Researcher: How does a nanobody grip a largely greasy, helical surface with an aspartate among its hydrophobic side chains? The target is a glycolipid transfer protein domain-containing protein from Basidiomycota.

Target sequence: MAPYLERVKSFADVPVTDAGVDTLQFLEACEGLVGLFDLLGSTAFAVVQSDLRGNITKVRTRYDAHPAQSGTLEQLVENEKGEKKRVATEGLMWLLRGLSFTCKSLQNAQGDKTQELAPAFTKGYENSLKQYHNFVVKGVFSVAMKACPYRKDFYAKLAADPEGGEPASQEKVDAELDKWLAALDAIVKRMEEFYAKGGHSKGL

Starting nanobody: QLQLVESGGGLVQAGGSLRLSCTASGSPNIAGWFRQGPGKEREFVAYIIVKVGSTYYADSVKGRFTISRDNAKNTLYLQMNSLKSEDTAVYYCAAVFNLISGETVWGKGTRVTVSS

Modelled complex:
């Protein structure tokens, strides 16, 4: 009876305070985003999914080792600052870039209901990850984006109830997706600003 | 610095065949072959998505070259058939260990010369 976005932790429910973005709830919401790649049904996106999970793991490992100093993403990054290899800071940086790619791609699809997913994701890639990639990786992403399902099929999977109940209306799916994307976008922008102000990407 | 090691290059007559191998430790997400001909930039030849086995080829080699991988041996192969003088190049294997960050490791190359 529940569409996909009601079955995952929403980015809209991740606490954001003066101290920062709640680490555990952010990572829980990230798992829901990673799961969206299953709905795309492309084996090429399975590699993206796996690499995003690897980045989630890097951040989670830091949290588990230093829970009292890792309650927010900002605290986690600041606490790692003195370490030689800042594994979680680097993992979070790449996680955020992958989230930005996904967010921009789906915003493109939501902003133009006639646009299919392949061009929507291509524009998202151009405005996010492409700047960081060599020509090998660009080629791989080009193939992955061409393998996107039809818009209709993806949105039907978002609406579907895996328990066999009635699918949610497309109006409901659109409203939930817009809210989810707005919250994700806000978190990504906040964290990009945090990294920029503190120079946390330096040397990474 | 981890490096990949190519083998199997050599001199072959046009129309002939060669099989290149590349051995590496680790479990890359993407493995592929690239080449650099005399006076040219390095170009894509073929790659494979390791866990699922999907393969992709440059138009110039489709139907003549076959990429494959033995996952148990961590060995990447390129079977090159119907070779042309234009295929003369140093062939490099490459491995992408993280697609989001783009972390890529290159081999030192193996020389293929196709004589007319």
């Amino acid at each position: 009876m529940a569409p996909y976005l009601e079955r995952v932790k929403s980015f809209a429910d991740v606490p954001v305070t003066d101290a920062g973005v709640d680490t555990l709830q952010f990572l829980e919401a990230c798992e829901g985003l990673v799961g969206l790649f299953d709905l795309l049904g492309s084996t090429a996106f399975a590699v993206v999914q796996s690499d995003l999970r690897g980045n989630i793991t890097k951040v989670r490992t830091r949290y588990d080792a230093h829970p009292a100093q890792s309650g927010t993403l900002e605290q986690l990054v600041e606490n790692e600052k003195g370490e030689k290899k800042r594994v979680a800071t680097e993992g979070l940086m790449w996680l955020l870039r992958g989230l930005s790619f996904t967010c921009k791609s789906l915003q493109n699809a939501q902003g133009d209901k006639t646009q299919e997913l392949a061009p929507a994701f291509t524009k998202g890639y151009e405005n996010s990850l492409k700047q960081y990639h060599n020509f090998v990786v660009k080629g791989v992403f080009s193939v992955a984006m061409k393998a996107c399902p039809y818009r209709k099929d993806f949105y039907a999977k978002l609406a579907a109830d895996p328990e066999g109940g009635e699918p949610a209306s497309q109006e409901k799916v659109d409203a939930e997706l817009d809210k989810w994307l707005a919250a994700l976008d806000a978190i990504v922008k906040r964290m990009e600003e945090f990294y920029a102000k503190g120079g946390h990407s330096k040397g990474l | 610095q981890l490096q990949l090691v190519e083998s199997g290059g050599g001199l072959v007559q046009a129309g002939g065949s060669l099989r290149l191998s590349c051995t590496a430790s680790g479990s890359p997400n993407i493995a592929g072959w690239f080449r650099q001909g005399p006076g040219k930039e390095r170009e894509f030849v073929a790659y494979i998505i390791v866990k699922v086995g999907s393969t992709y080829y440059a138009d110039s080699v489709k139907g003549r070259f076959t990429i494959s991988r033995d996952n148990a041996k961590n060995t990447l192969y390129l079977q090159m058939n119907s070779l042309k003088s234009e295929d003369t190049a140093v062939y490099y294997c490459a491995a992408v260990f993280n697609l989001i960050s783009g972390e890529t490791v290159w081999g030192k190359g193996t020389r293929v010369t196709v004589s007319s």

Modeller: It has to cover nonpolar surface while leaving polar groups with partners. All structures and outcomes here are computed, not measured. Numbering is sequential along each chain, not by an antibody scheme.

Researcher: Claim: Y56L+S101G binds about as well as the start. True or false?

Modeller: False; it is predicted to bind worse. Binder Y56 rests on target V143 and binder S101 on target W94, and both replacements only graze those partners. Either loss could matter. The start remains the running best.

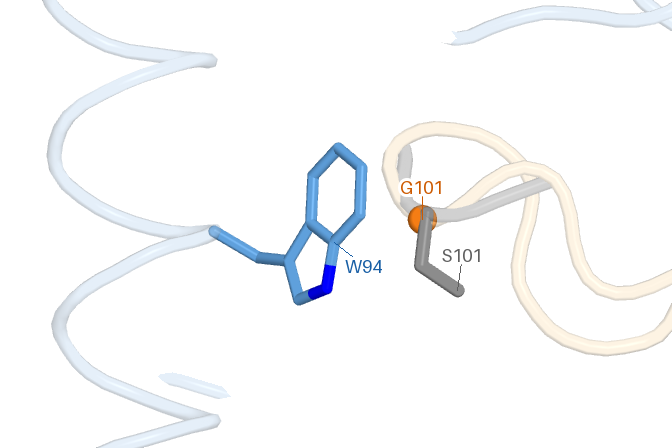
S101G beside target W94, with the old side chain gray, the new residue orange and the target blue. Here and below, any dashes link polar atoms that lie close in one sampled model; a bond that most other predictions lack is treated as absent in the text.

Researcher: Does I49L weaken or strengthen the grip?

Modeller: Neither, in the prediction. Leucine keeps isoleucine's contact with target A44 and also reaches T43. Reshaping this hydrocarbon seems to offer little, so I49 stays.

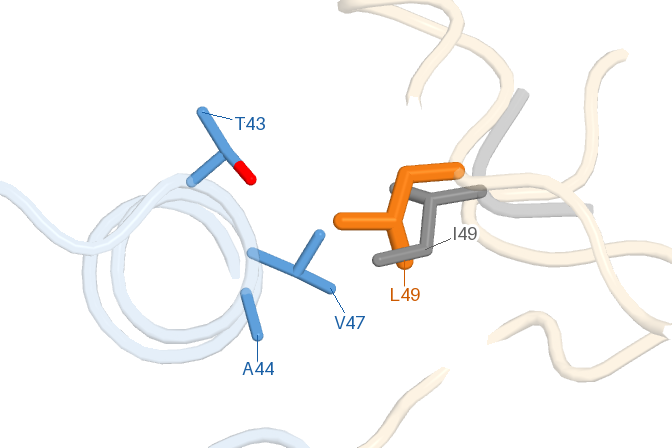
I49L beside target T43, A44 and V47.

Researcher: How does N98H compare with the running best?

Modeller: Its predicted affinity is a close match, and it is not kept. Histidine largely gives up asparagine's contact with target D51, and binder N29 loses its hydrogen bond there. Binder I100 gains packing and a backbone hydrogen bond with that aspartate, which may compensate.

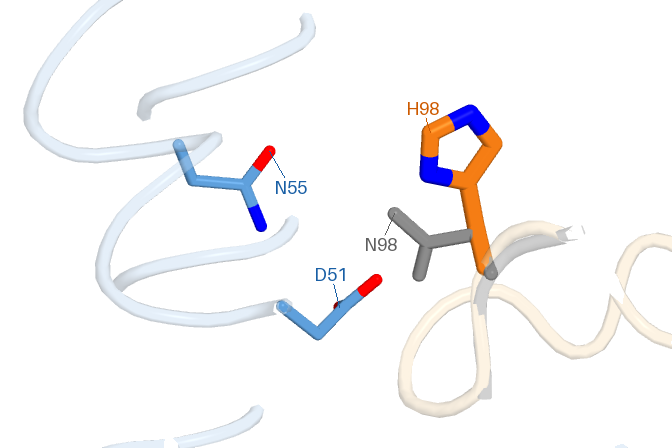
N98H beside target D51 and N55.

Researcher: If we swap in I100K, does the binder hold on differently?

Modeller: Yes, its modelled hold weakens. Isoleucine nestles against target L52, W94 and L129, with a backbone hydrogen bond to H133. Of these partners lysine keeps only W94. It reaches target N55 and E90, but lies near the positive K58. Lost hydrophobic packing and charge repulsion are plausible costs.

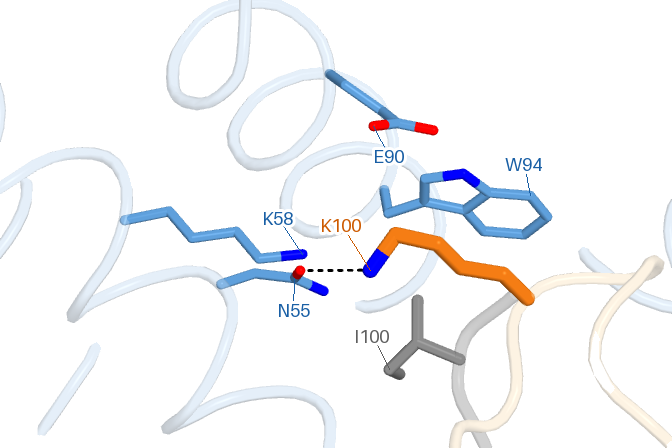
I100K near target N55, K58, E90 and W94, with the old binder laid onto the new pose.

Researcher: True or false: F97P+L99K makes a weaker binder.

Modeller: True, far weaker by prediction, with no reliable pose. Binder L99 normally sits among target V47, V48, V137, V140 and F141, a poor home for a charge. Binder F97 only brushes target D51, but proline could distort the loop. The effects cannot be separated.

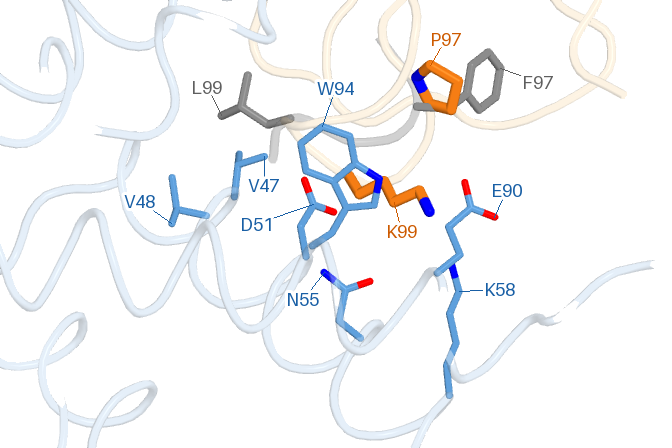
F97P+L99K laid onto the earlier pose, near target V47, V48, D51 and W94.

Researcher: Does G102L bind less or more avidly than the running best?

Modeller: Far less avidly, as computed, and its placement is uncertain. The glycine lies at the fringe of target H133, N134 and V137. Leucine may not fit, or the loop may need glycine's backbone freedom.

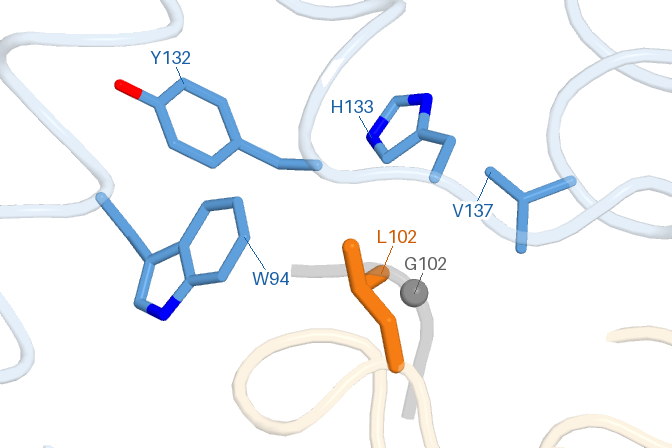
G102L beside target W94, Y132, H133 and V137.

Researcher: Claim: I49Q and the running best bind about equally.

Modeller: False; I49Q is predicted to bind better and becomes the running best. Where isoleucine simply touched target A44, glutamine hydrogen-bonds to the backbone of T43 and A44 and lies against V47. Binder Y56 also gains contact with target A44. Since leucine made little difference, the amide's pairing with the backbone probably explains the gain.

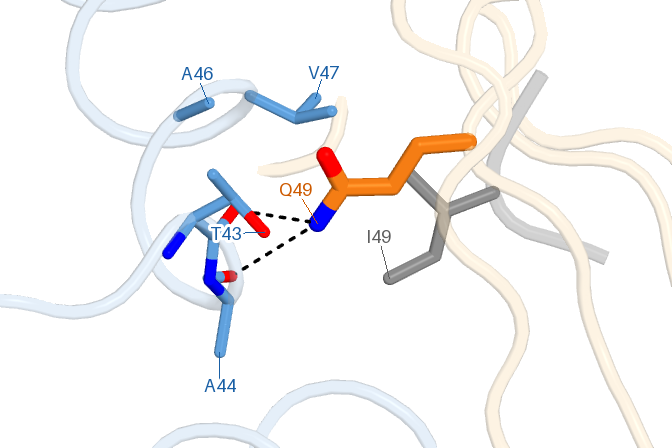
I49Q beside target T43, A44, A46 and V47.

Researcher: Does adding Y56L alone weaken or strengthen the grip?

Modeller: It weakens the predicted grip. Tyrosine now hydrogen-bonds to target T43 and the backbone of A44 while covering A44 and V143. Leucine, shorter and without a hydroxyl, keeps only V143. Binder Q49 also loses its bond to target T43.

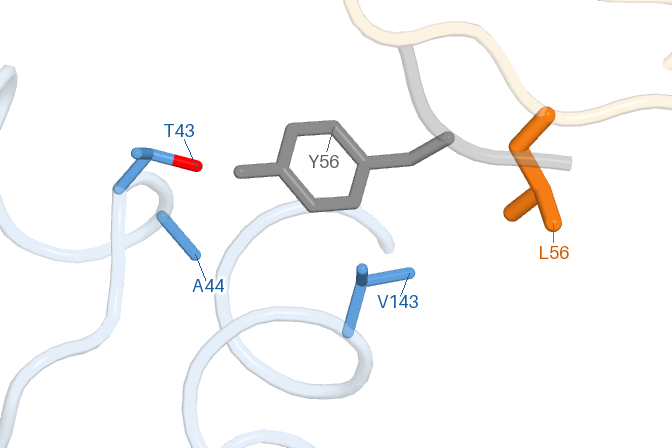
Y56L beside target T43, A44 and V143.

Researcher: How does I100Y compare with the running best?

Modeller: It falls far short in predicted affinity. Tyrosine retains isoleucine's partners and adds target F141, but binder N98 loses target D51, and binder L99 loses its backbone bond to target H133. The ring may displace its neighbours, so extra contact need not mean better fit.

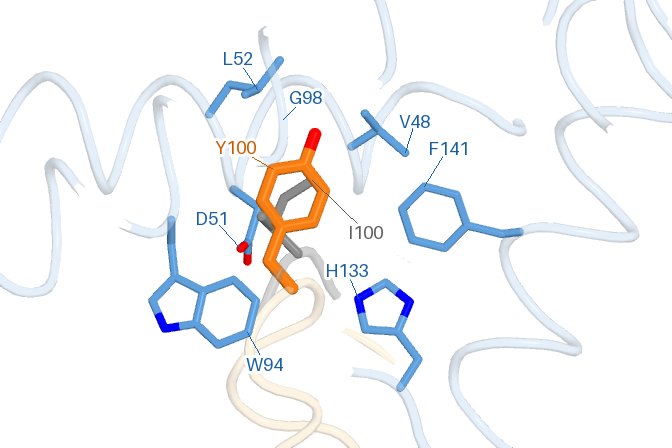
I100Y among target D51, L52, W94, H133 and F141.

Researcher: If we swap in S101W, does the hold change?

Modeller: Yes, it is expected to loosen greatly. Serine and tryptophan both meet target W94, but binder A94, N98 and I100 lose contact with target V136, D51 and L129, respectively. The added bulk may unseat the loop.

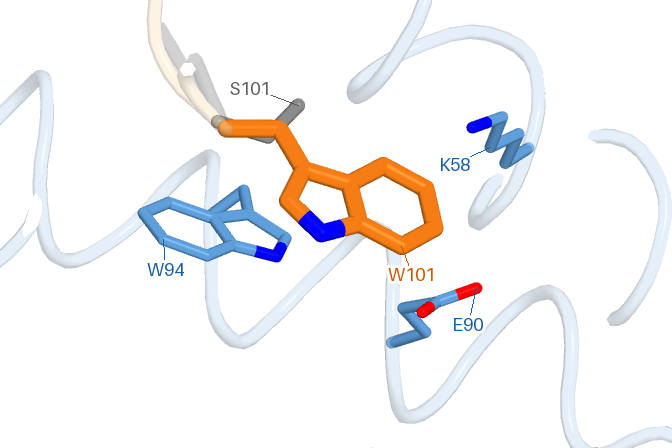
S101W beside target K58, E90 and W94.

Researcher: True or false: F97W weakens binding.

Modeller: True, according to the prediction. Either ring only skims target D51, so the contacts do not explain the loss.

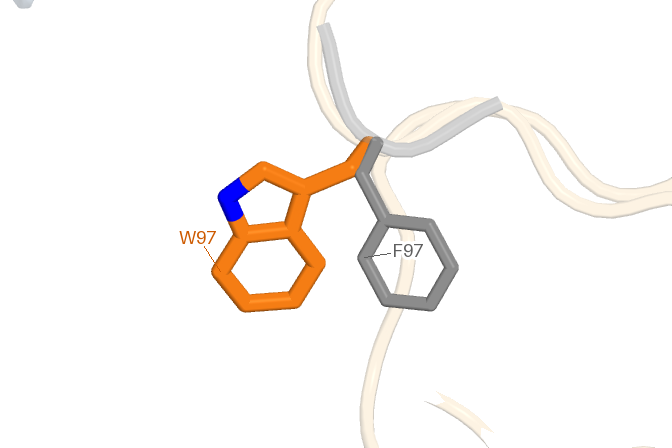
F97W, with no target residue close enough to be drawn.

Researcher: Does T104N bind less or more avidly?

Modeller: Far more avidly, as modelled, so it joins I49Q in the running best. Like threonine, asparagine hydrogen-bonds to target N134 and touches V136, but it also reaches V137. Binder G102 loses its backbone bond to target N134. The longer amide may suit this polar and greasy boundary, though such modest changes hardly explain so large a gain.

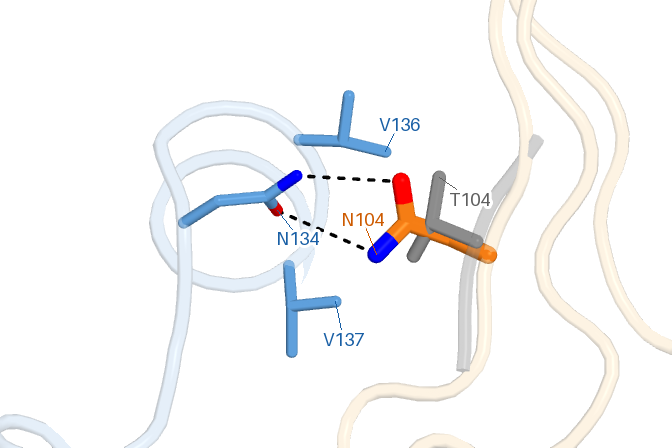
T104N beside target N134, V136 and V137.

Researcher: Claim: N29K+V52T binds about as well as the running best.

Modeller: False; it is predicted to bind better, and both mutations carry forward. Lysine keeps asparagine's contact with target V47, replaces the hydrogen bond to D51 with a salt bridge, and hydrogen-bonds to S50. Binder position 52 has no lasting contact before or after. Charge pairing is a likely reason, but neither mutation appears alone.

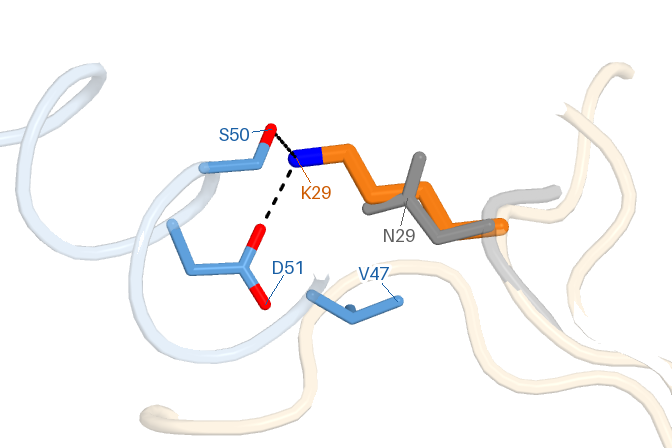
N29K beside target V47, S50 and D51.

Researcher: Does K29R+Y56T weaken or strengthen the grip?

Modeller: It weakens the computed grip. Arginine preserves the salt bridge to target D51 but drops the bond to S50. Threonine touches target V143 without tyrosine's bonds to T43 and A44. That echoes Y56L, although arginine may share the cost.

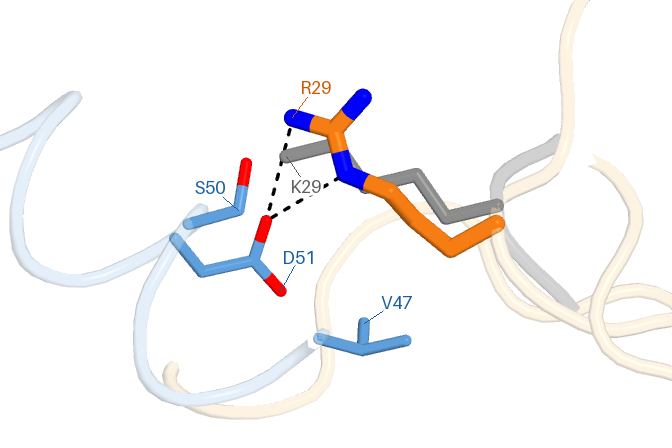
K29R beside target V47, S50 and D51.

Researcher: How does K29M+Y47V compare with the running best?

Modeller: Its predicted affinity is far lower. Methionine still meets target V47 but lacks lysine's polar links to S50 and D51. Binder Y47 covers target V140 and V143, whereas valine scarcely reaches V140. Both the lost charge and the lost ring could contribute.

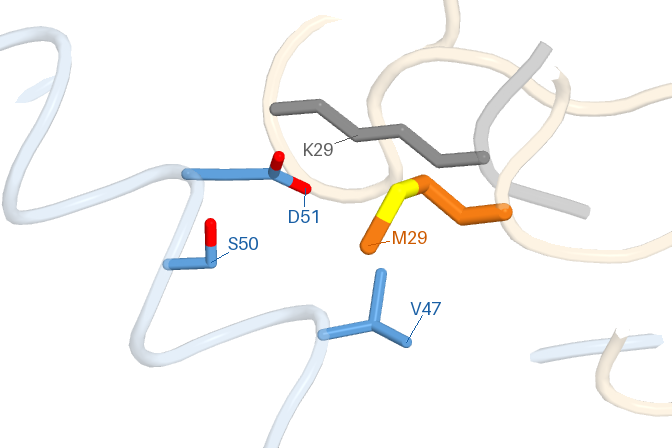
K29M beside target V47, S50 and D51.

Researcher: With S54G+L99D, does the binder hold on differently?

Modeller: Yes, it is predicted to lose much of its hold, and the pose shifts. Aspartate abandons leucine's hydrophobic partners and pairs with target K58, close to the like-charged D51. Glycine removes serine's bond to target T43, and binder K29 loses its salt bridge. As with L99K, charge at 99 is suspect but not isolated.

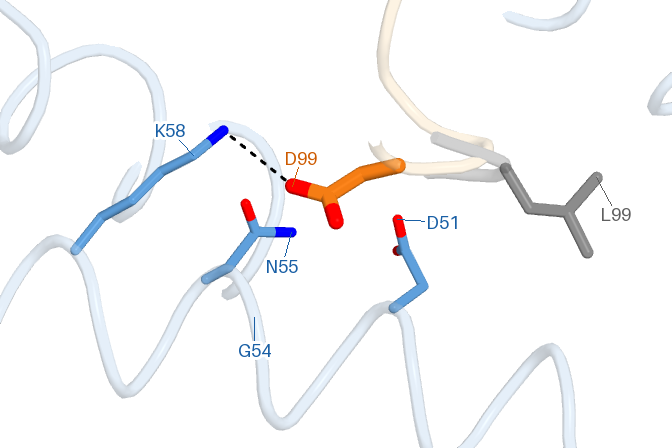
L99D near target D51, G54, N55 and K58, with the old binder laid onto the new pose.

Researcher: True or false: A94I+I100M makes a weaker binder.

Modeller: True, much weaker in the prediction. Binder position 94 still touches target V136, and methionine adds target F141 to the partners of binder I100. However, binder K29 loses target V47 and its salt bridge, and binder N98 leaves target D51. Either replacement might disturb how the binder sits.

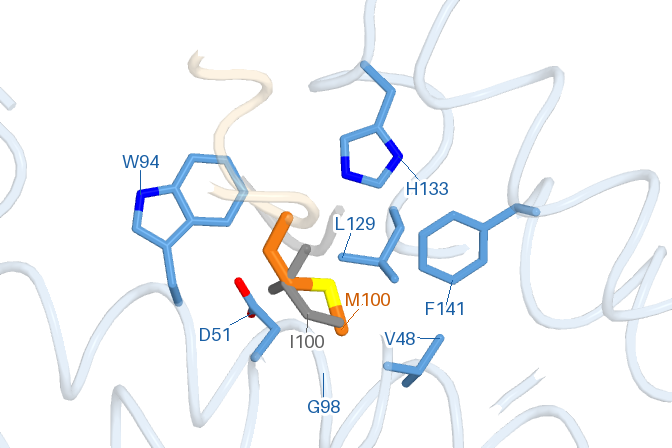
I100M among target D51, W94, L129, H133 and F141.

Researcher: Which design is best overall?

Modeller: The one carrying N29K+I49Q+V52T+T104N. It is predicted to bind far better than the start, with a confidently modelled interface.

Final sequence: QLQLVESGGGLVQAGGSLRLSCTASGSPKIAGWFRQGPGKEREFVAYIQVKTGSTYYADSVKGRFTISRDNAKNTLYLQMNSLKSEDTAVYYCAAVFNLISGENVWGKGTRVTVSS

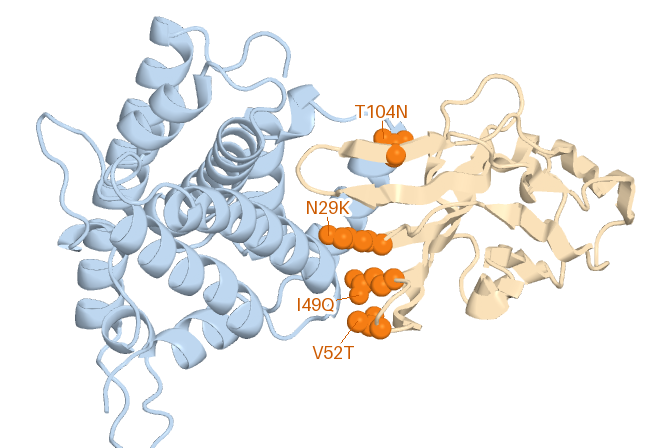
The final complex, with the target pale blue, the binder pale orange and side chains that differ from the start as orange spheres.

Researcher: What does this target want from a binder?

Modeller: The predictions favor a closely fitted hydrophobic centre. Binder L99 sits against target V47, V48, V140 and F141, and binder I100 against target L52, W94 and L129, while the loop's backbone bonds to target D51 and H133. Binder aromatics cover nearby surface: Y47 on target V140 and V143, and the unvaried F34 and W106 on target F135 and V136.

Around that centre, they favor well-placed polar groups on the binder: glutamine at 49 and tyrosine at 56 for the target's T43 and A44 region, asparagine at 104 for target N134, and probably lysine at 29 for target S50 and D51.

They argue against bulk at binder 101 and 102, tryptophan at 97, lysine or tyrosine at 100, shorter side chains at 56 and, on the evidence of paired mutations, either charge at 99.